User: The target is tRNA 2-thiouridine synthesizing protein D from Cellvibrionaceae, with the sequence: MLFSLVINSGPHSLHGGTSYNALQYAQALVRNQHKIHRLFFYGDGVYNLNAQAITPQGEFDLAAAWSTFINENNIDSVVCIAAAARRGVLDESESKRHNKAAPNLLGNSELSGLGQLIEAAATSDRVITFG
The starting binder is an antibody Fv, heavy chain H: and light chain L:, each numbered straight through from its first residue: VH: DVQLQESGPSLVKPSQTLSLTCSVTGDSISKNQWSWIRKFPGNRLEYMGFVTNNGNTKYNPSLKSRISITRDTSKNQYYLDLNSVTTEDTATYYCANPNPYYWGQGTLVTVSA VL: DIVLTQSPATLSVTPGNSVSLSCRASQSVSRNLHWYQQKSHESPRLLIKYANKLESGIPSRFSGSGSGTDFTLSINSVETEDFGMYFCQQYLLFPYTFGGGTKLEIK

Modelled complex:
Amino acid sequence: MLFSLVINSGPHSLHGGTSYNALQYAQALVRNQHKIHRLFFYGDGVYNLNAQAITPQGEFDLAAAWSTFINENNIDSVVCIAAAARRGVLDESESKRHNKAAPNLLGNSELSGLGQLIEAAATSDRVITFG
Amino acid sequence: DVQLQESGPSLVKPSQTLSLTCSVTGDSISKNQWSWIRKFPGNRLEYMGFVTNNGNTKYNPSLKSRISITRDTSKNQYYLDLNSVTTEDTATYYCANPNPYYWGQGTLVTVSA
Amino acid sequence: DIVLTQSPATLSVTPGNSVSLSCRASQSVSRNLHWYQQKSHESPRLLIKYANKLESGIPSRFSGSGSGTDFTLSINSVETEDFGMYFCQQYLLFPYTFGGGTKLEIK
């Protein structure tokens, strides 16, 4: 089956591991021979793709786990551009356009609008929202 | 067995468009990401961009308005177009699987009057 | 762009000796650093992914270490087939970038 996931919670949510659960679900989809059409990161979910986030020693590094998962499985990873900009998560183009020091968005992810979520809903067999 | 093979002209004149084809066998191009990478004389490598399994593209900003990566899923091929070339675009061009294990053999493209 | 600086540019070694190749990033790339080998007239070959994970089919004499900005590729007991170019690549932030390479040559 073809799935798209919407992730609205960051890696450090006070109410547990909603983003962690999303990653576990995505990994299980791949293990069970399903396809992921798109990961869409919205709201605080954009923080999962901040490459500059630092995880204390002894804690699970969820951002690194997302990075590895997206890269190893060649998954289409999309981040809401408005939500990202408000939270300081920028690609090279947006960093330069706004005269910021450096980009910090994971390289295999794309800033885009809600049209990518609408397309995902039209194309996927299932859309699952976390957070 | 995934195999990638570059094809296209070995000589392009300045100001023209450099156009290359990557033919993929052993996997469907609609299921993976596909990239172009080039190696300049003097061994400098540059990651040019990629196209996703859904047809979305991401380009190196150094090439932004000049580069286009497209695909034809019915031929299992993807393409590089690099507009307005100069002698500085002389390089060996590689197509590559986004799981970075597989590179094509490379094709040398010389830009010369 | 993240600049990767490889040193030395050329390393001459007698087969049987061990070597270490350095890659330094201009900013943290966490563990998102890969090592490639390229021999003359061949395509690059992935050796190490994510700083220290040996790729399937690569001899165990190759190893990688480091995180953040400082990374090392080690070759224990260099063999004649190991001579060629070695590149590091960061895969954290787009545009992905490569180091300038280290040439490993016979002494």
Every structure and effect discussed here comes from computer modelling; the effects are likely, but none has been measured.
Take a first step that combines H:Gln33→Tyr, H:Lys58→Gln and L:Tyr50→Gln. Worth it?

Model: Probably not; binding is predicted to fall sharply. In the starting design, H:Gln33 in heavy CDR1 rests against target Asn74, H:Lys58 in CDR2 hydrogen-bonds to the backbone of target Gly107 and Ser109, and L:Tyr50 in light CDR2 packs on target Thr68 and hydrogen-bonds to target Glu72. With all three replaced, the model finds no clear placement for the binder, so the blame can't be divided. The start remains the current lead.

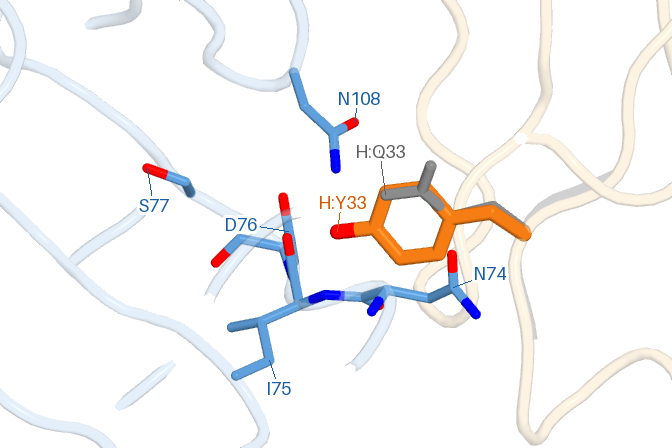
H:Gln33→Tyr beside target Asn74, Ile75, Asp76, Ser77 and Asn108, with the old side chain gray, the new one orange and target residues blue. Dashes in these pictures mark polar contacts in a single prediction; the description keeps to bonds found in a majority of the models.

User: How would L:Asn32→Gln, in light CDR1, change the interaction with the target?

Model: It is predicted to strengthen it greatly. L:Asn32 hydrogen-bonds to target Ser67; L:Gln32 keeps that bond and adds one to target Thr68. The likely reason is reach: Gln has the same amide on a longer chain. Elsewhere, H:Asn56 gains a hydrogen bond to target Glu110. L:Gln32 is carried forward in the new current lead.

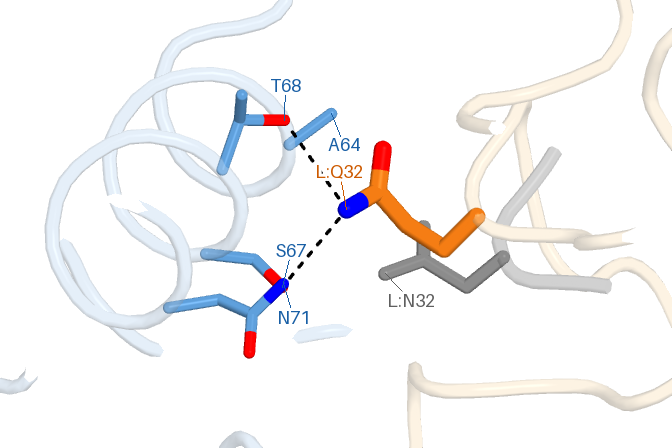
L:Asn32→Gln beside target Ala64, Ser67, Thr68 and Asn71.

User: Does H:Tyr101→Trp, in heavy CDR3, leave binding unchanged?

Model: No, binding is predicted to go down, and by a lot. H:Tyr101 hydrogen-bonds to target Asn71 and Glu72, whereas H:Trp101 only packs on Glu72. The bulkier ring probably doesn't make up for the lost polar contacts. L:Gln32 also loses its bond to target Ser67, and L:Tyr50 its bond to target Asn71. H:Tyr101 stays.

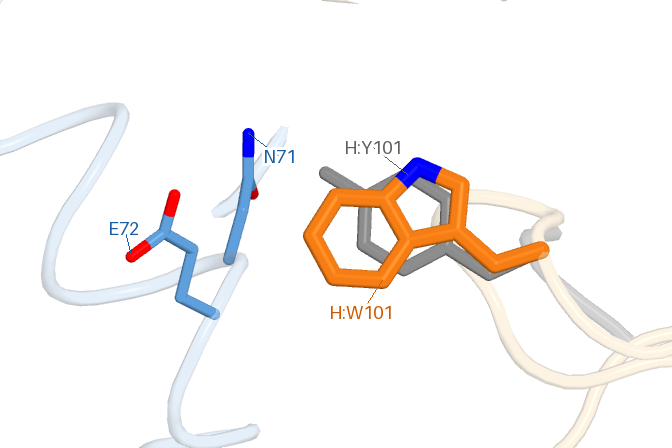
H:Tyr101→Trp beside target Asn71 and Glu72.

User: Thinking about H:Pro100→Lys, next door in the same loop. Worth it?

Model: Probably, yes. A gain in binding is predicted, though the contacts don't explain it well. Neither H:Pro100 nor H:Lys100 holds a steady contact with the target. Around them, the backbone of H:Lys31 gains a hydrogen bond to target Asn74, while H:Asn32 loses its own bond to that residue. H:Lys100 joins the current lead.

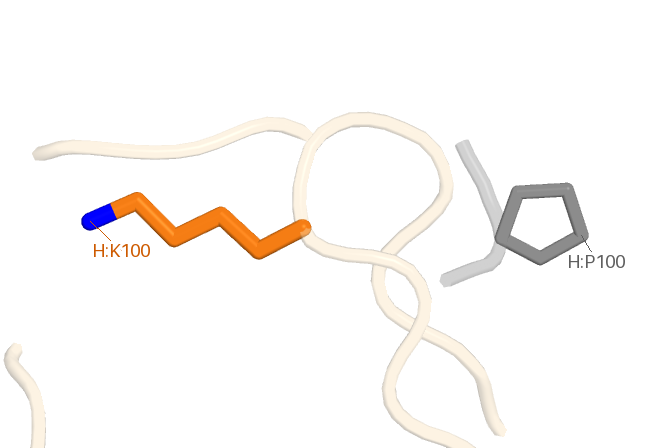
H:Pro100→Lys, where no target residue is close enough to be drawn.

User: How would H:Asn53→Arg together with L:Arg31→Asn change the interaction?

Model: The pair is expected to strengthen it. H:Asn53, in heavy CDR2, only grazes target Asn74; the H:Arg53 side chain hydrogen-bonds to the backbone of target Ile36, His37 and Asn74. L:Arg31, in light CDR1, and its replacement L:Asn31 both make only glancing contact with the target. Arg's longer polar side chain may well account for the new bonds, but the gain belongs to the pair. Both replacements are carried forward.

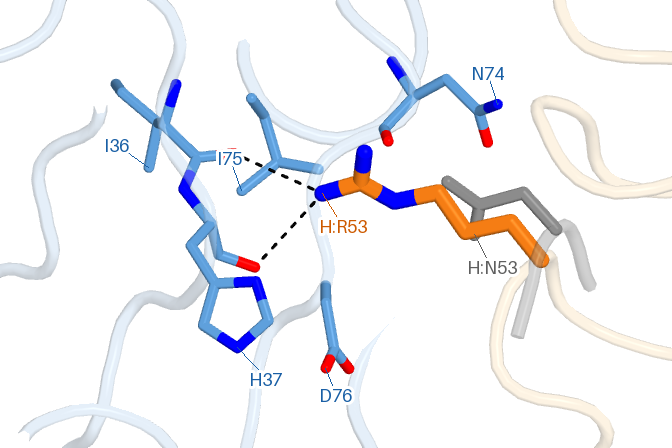
H:Asn53→Arg beside target Ile36, His37, Asn74, Ile75 and Asp76.

User: Does the combination of H:Gln33→Arg, H:Asn54→Lys and L:Tyr96→Phe leave binding unchanged?

Model: No, binding is predicted to go up. H:Gln33 merely brushes target Asn74, while the H:Arg33 side chain hydrogen-bonds to the backbone of target Asn108 and packs on that residue. H:Asn54 hydrogen-bonds to target Asp76; H:Lys54 instead forms salt bridges with target Asp76 and Glu110 and a hydrogen bond to target Gln116, despite sitting near the like-charged target Arg38. In light CDR3, L:Phe96 gives up Tyr's hydrogen bonds to the backbone of target Gly107 and Asn108 but still packs on Gly107. Lys's positive charge plausibly suits the two acids, though no replacement can be credited alone. All three enter the current lead.

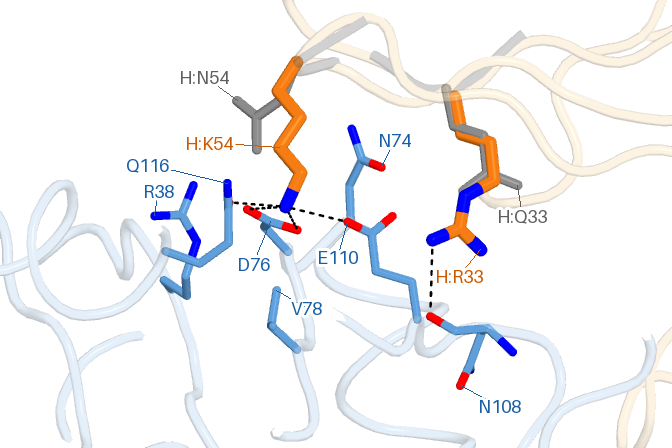
H:Gln33→Arg and H:Asn54→Lys beside target Arg38, Asn74, Asp76, Val78, Asn108, Glu110 and Gln116.

User: With Lys now at that position, is H:Lys54→Arg worth it?

Model: Not for binding; no real change is predicted. H:Arg54 keeps the salt bridges with target Asp76 and Glu110, and packs on target Gln116 instead of hydrogen-bonding to it. The shared positive charge probably explains the tie. H:Lys54 stays.

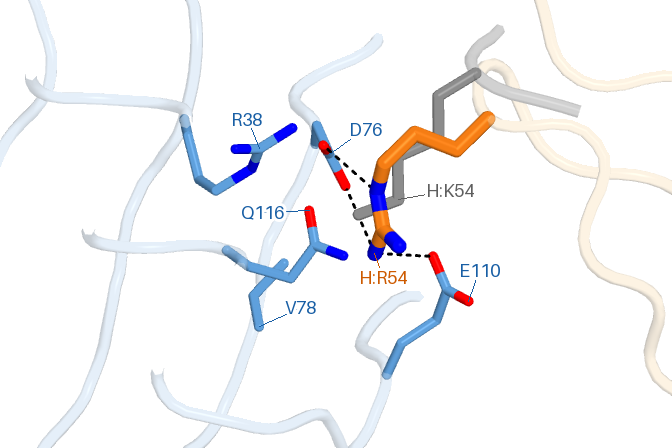
H:Lys54→Arg beside target Arg38, Asp76, Val78, Glu110 and Gln116.

User: How would L:Tyr91→Asp, in light CDR3, change the interaction?

Model: It is predicted to weaken it. L:Tyr91 both packs on and hydrogen-bonds to target Asn71; L:Asp91 keeps only the hydrogen bond. The negative charge it brings to a spot held by a neutral ring may be the problem. Some heavy-chain contacts go too, including the packing of H:Arg53 on target Asn74. The current lead keeps L:Tyr91.

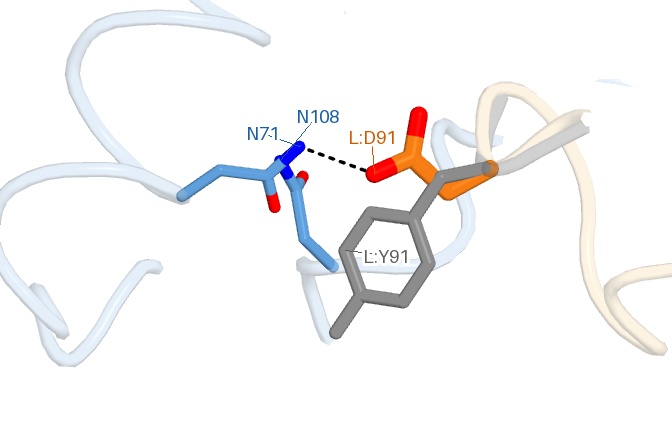
L:Tyr91→Asp beside target Asn71 and Asn108.

User: Does H:Asn32→Pro with L:Tyr91→Pro leave binding unchanged?

Model: Yes, about unchanged, by prediction. H:Asn32, in heavy CDR1, hydrogen-bonds to target Asn74, which H:Pro32 only grazes. L:Pro91 loses Tyr's contacts with target Asn71 and lies just within reach of target Ser67. In partial exchange, H:Asn99 gains hydrogen bonds to target Asn71, which may offset the losses. Neither Pro is adopted.

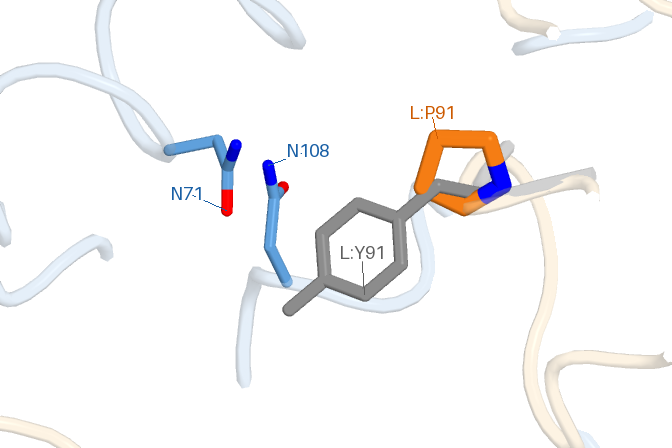
L:Tyr91→Pro beside target Asn71 and Asn108.

User: Thinking about H:Pro98→Asn, in heavy CDR3. Worth it?

Model: Not for binding; the prediction is roughly level. Both H:Pro98 and H:Asn98 only skim target Asn71, so there is little contact to win or lose. Nearby, H:Asn99 starts packing on target Glu72, while H:Lys64 loses a hydrogen bond to target Ser93. H:Pro98 stays.

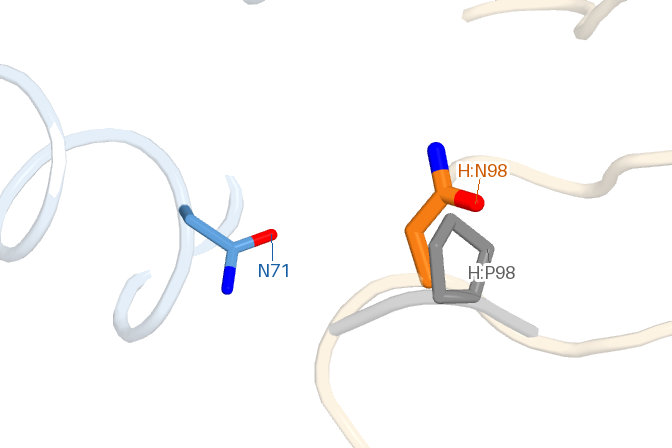
H:Pro98→Asn beside target Asn71.

User: How would H:Lys58→Tyr together with L:Tyr91→Ser change the interaction?

Model: It likely wouldn't change it much, according to the model. H:Lys58 gives up its bonds to the backbone of target Gly107 and Ser109, but H:Tyr58 hydrogen-bonds to and packs on target Glu110. L:Ser91 loses Tyr's contacts with target Asn71 and scarcely meets target Ser67. The new contacts of H:Tyr58 may balance what is lost. The current lead is kept.

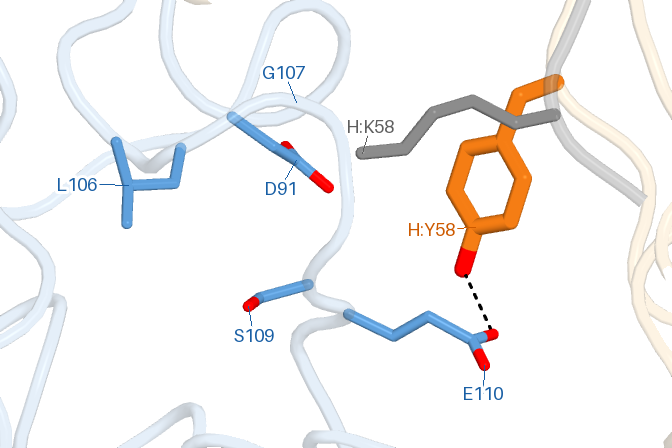
H:Lys58→Tyr beside target Asp91, Leu106, Gly107, Ser109 and Glu110.

User: Does combining H:Asn32→His, L:Gln32→Met and L:Leu93→Tyr leave binding unchanged?

Model: No, binding is predicted to go down steeply. H:His32 loses the hydrogen bond to target Asn74. L:Met32 still packs on target Ser67 but loses the hydrogen bonds L:Gln32 makes to target Ala64, Ser67 and Thr68. In light CDR3, L:Tyr93 actually gains contacts: it keeps Leu's packing on target Ala51 and Asn104, and adds hydrogen bonds to the backbone of target Ala51 and Gln52. Swapping a polar Gln for a nonpolar Met may contribute, but the three effects can't be separated. None is carried forward.

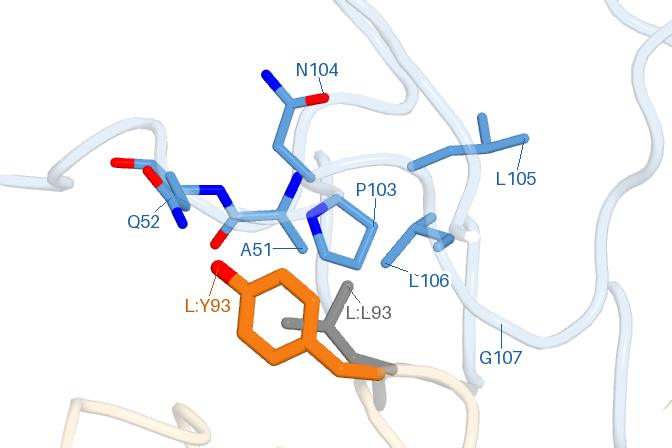
L:Leu93→Tyr beside target Ala51, Gln52, Pro103, Asn104, Leu105, Leu106 and Gly107.

User: Is H:Tyr101→Arg with L:Tyr50→His worth it?

Model: Probably not; a fall in binding is predicted. H:Arg101 has no steady contact with the target, so Tyr's hydrogen bonds to target Asn71 and Glu72 disappear. L:His50 still packs on target Thr68 and Glu72 and hydrogen-bonds to Glu72, but loses the bond to target Asn71. The lost polar contacts are a reasonable explanation, with the shares of the two replacements unknown. Both tyrosines stay.

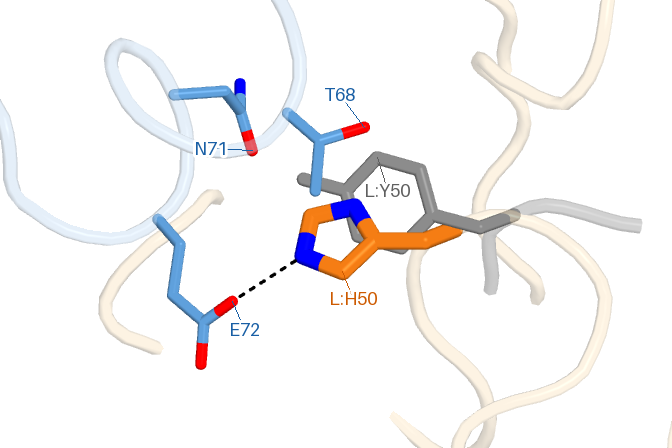
L:Tyr50→His beside target Thr68, Asn71 and Glu72.

User: How would L:Tyr91→Ser, on its own, change the interaction?

Model: It likely wouldn't; the prediction is about even. L:Ser91 drops the packing and hydrogen bond to target Asn71, leaving only slight contact with target Ser67. Those contacts therefore seem to contribute little here. L:Tyr91 remains in the current lead.

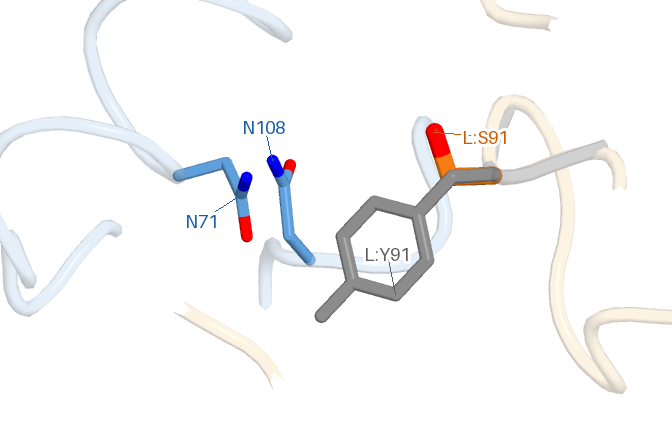
L:Tyr91→Ser beside target Asn71 and Asn108.

User: Does the set H:Arg33→Tyr, L:Asn31→Asp and L:Gln32→Phe leave binding unchanged?

Model: No, binding is predicted to drop a long way. The set removes the contacts of H:Arg33 with target Asn108 and the hydrogen bonds of L:Gln32 to target Ala64, Ser67 and Thr68; L:Asn31 had little to lose. The model reaches no clear placement for this variant, so it can't show what replaces those contacts or which change does the harm. All three positions stay as they were.

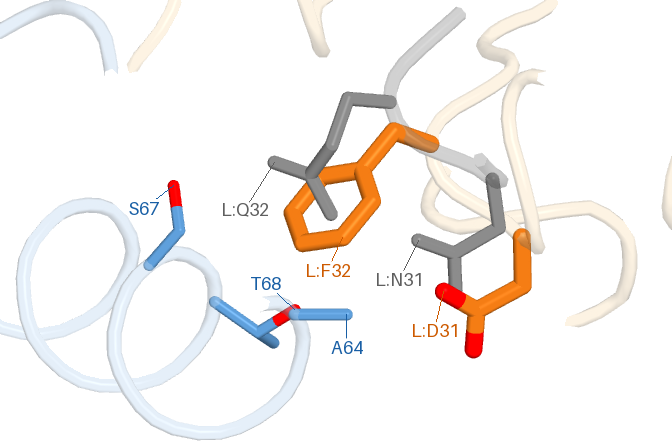
L:Asn31→Asp and L:Gln32→Phe beside target Ala64, Ser67 and Thr68.

User: Thinking about L:Gln32→Leu alone. Worth it?

Model: Probably not; binding is predicted to fall. L:Leu32 still packs on target Ser67, but the hydrogen bonds to that residue, to target Thr68 and to the backbone of target Ala64 are gone. Leu is nonpolar and can't replace them, the likely reason for the loss. L:Gln32 stays.

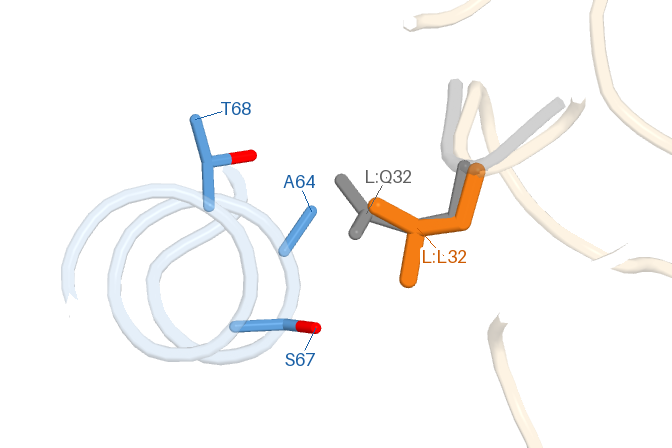
L:Gln32→Leu beside target Ala64, Ser67 and Thr68.

User: Which design is best overall, and what does this target want from a binder?

Model: The best is the lead reached with H:Arg33, H:Lys54 and L:Phe96, which also carries H:Arg53, H:Lys100, L:Asn31 and L:Gln32. It is predicted to bind far better than the start: VH: DVQLQESGPSLVKPSQTLSLTCSVTGDSISKNRWSWIRKFPGNRLEYMGFVTRKGNTKYNPSLKSRISITRDTSKNQYYLDLNSVTTEDTATYYCANPNKYYWGQGTLVTVSA VL: DIVLTQSPATLSVTPGNSVSLSCRASQSVSNQLHWYQQKSHESPRLLIKYANKLESGIPSRFSGSGSGTDFTLSINSVETEDFGMYFCQQYLLFPFTFGGGTKLEIK

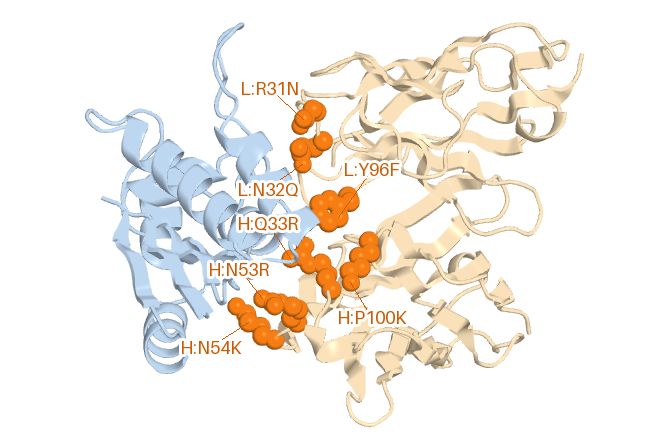
The whole final complex, with the target pale blue, the binder pale orange and the side chains that differ from the start as orange spheres.

The predictions favor a polar side chain with Gln's reach at L:32, facing target Ala64, Ser67 and Thr68: Asn is weaker there, and Leu alone costs binding. They favor Tyr at H:101, facing target Asn71 and Glu72; Trp alone is much worse. At H:54, a positive charge suits target Asp76 and Glu110, and Lys and Arg do equally well, although Lys arrived in company.

H:Arg53 and H:Arg33 reach the target's backbone, but each also came with other replacements. H:Lys100 helps alone, for reasons the contacts don't show. L:Tyr50 is best kept for now, since both replacements tried there were in losing combinations.

L:91 is forgiving: Ser is neutral there, but Asp is worse, so avoid a negative charge. H:98 also seems tolerant. Above all, avoid trading the hydrogen bonds of L:Gln32 or H:Tyr101 for packing alone.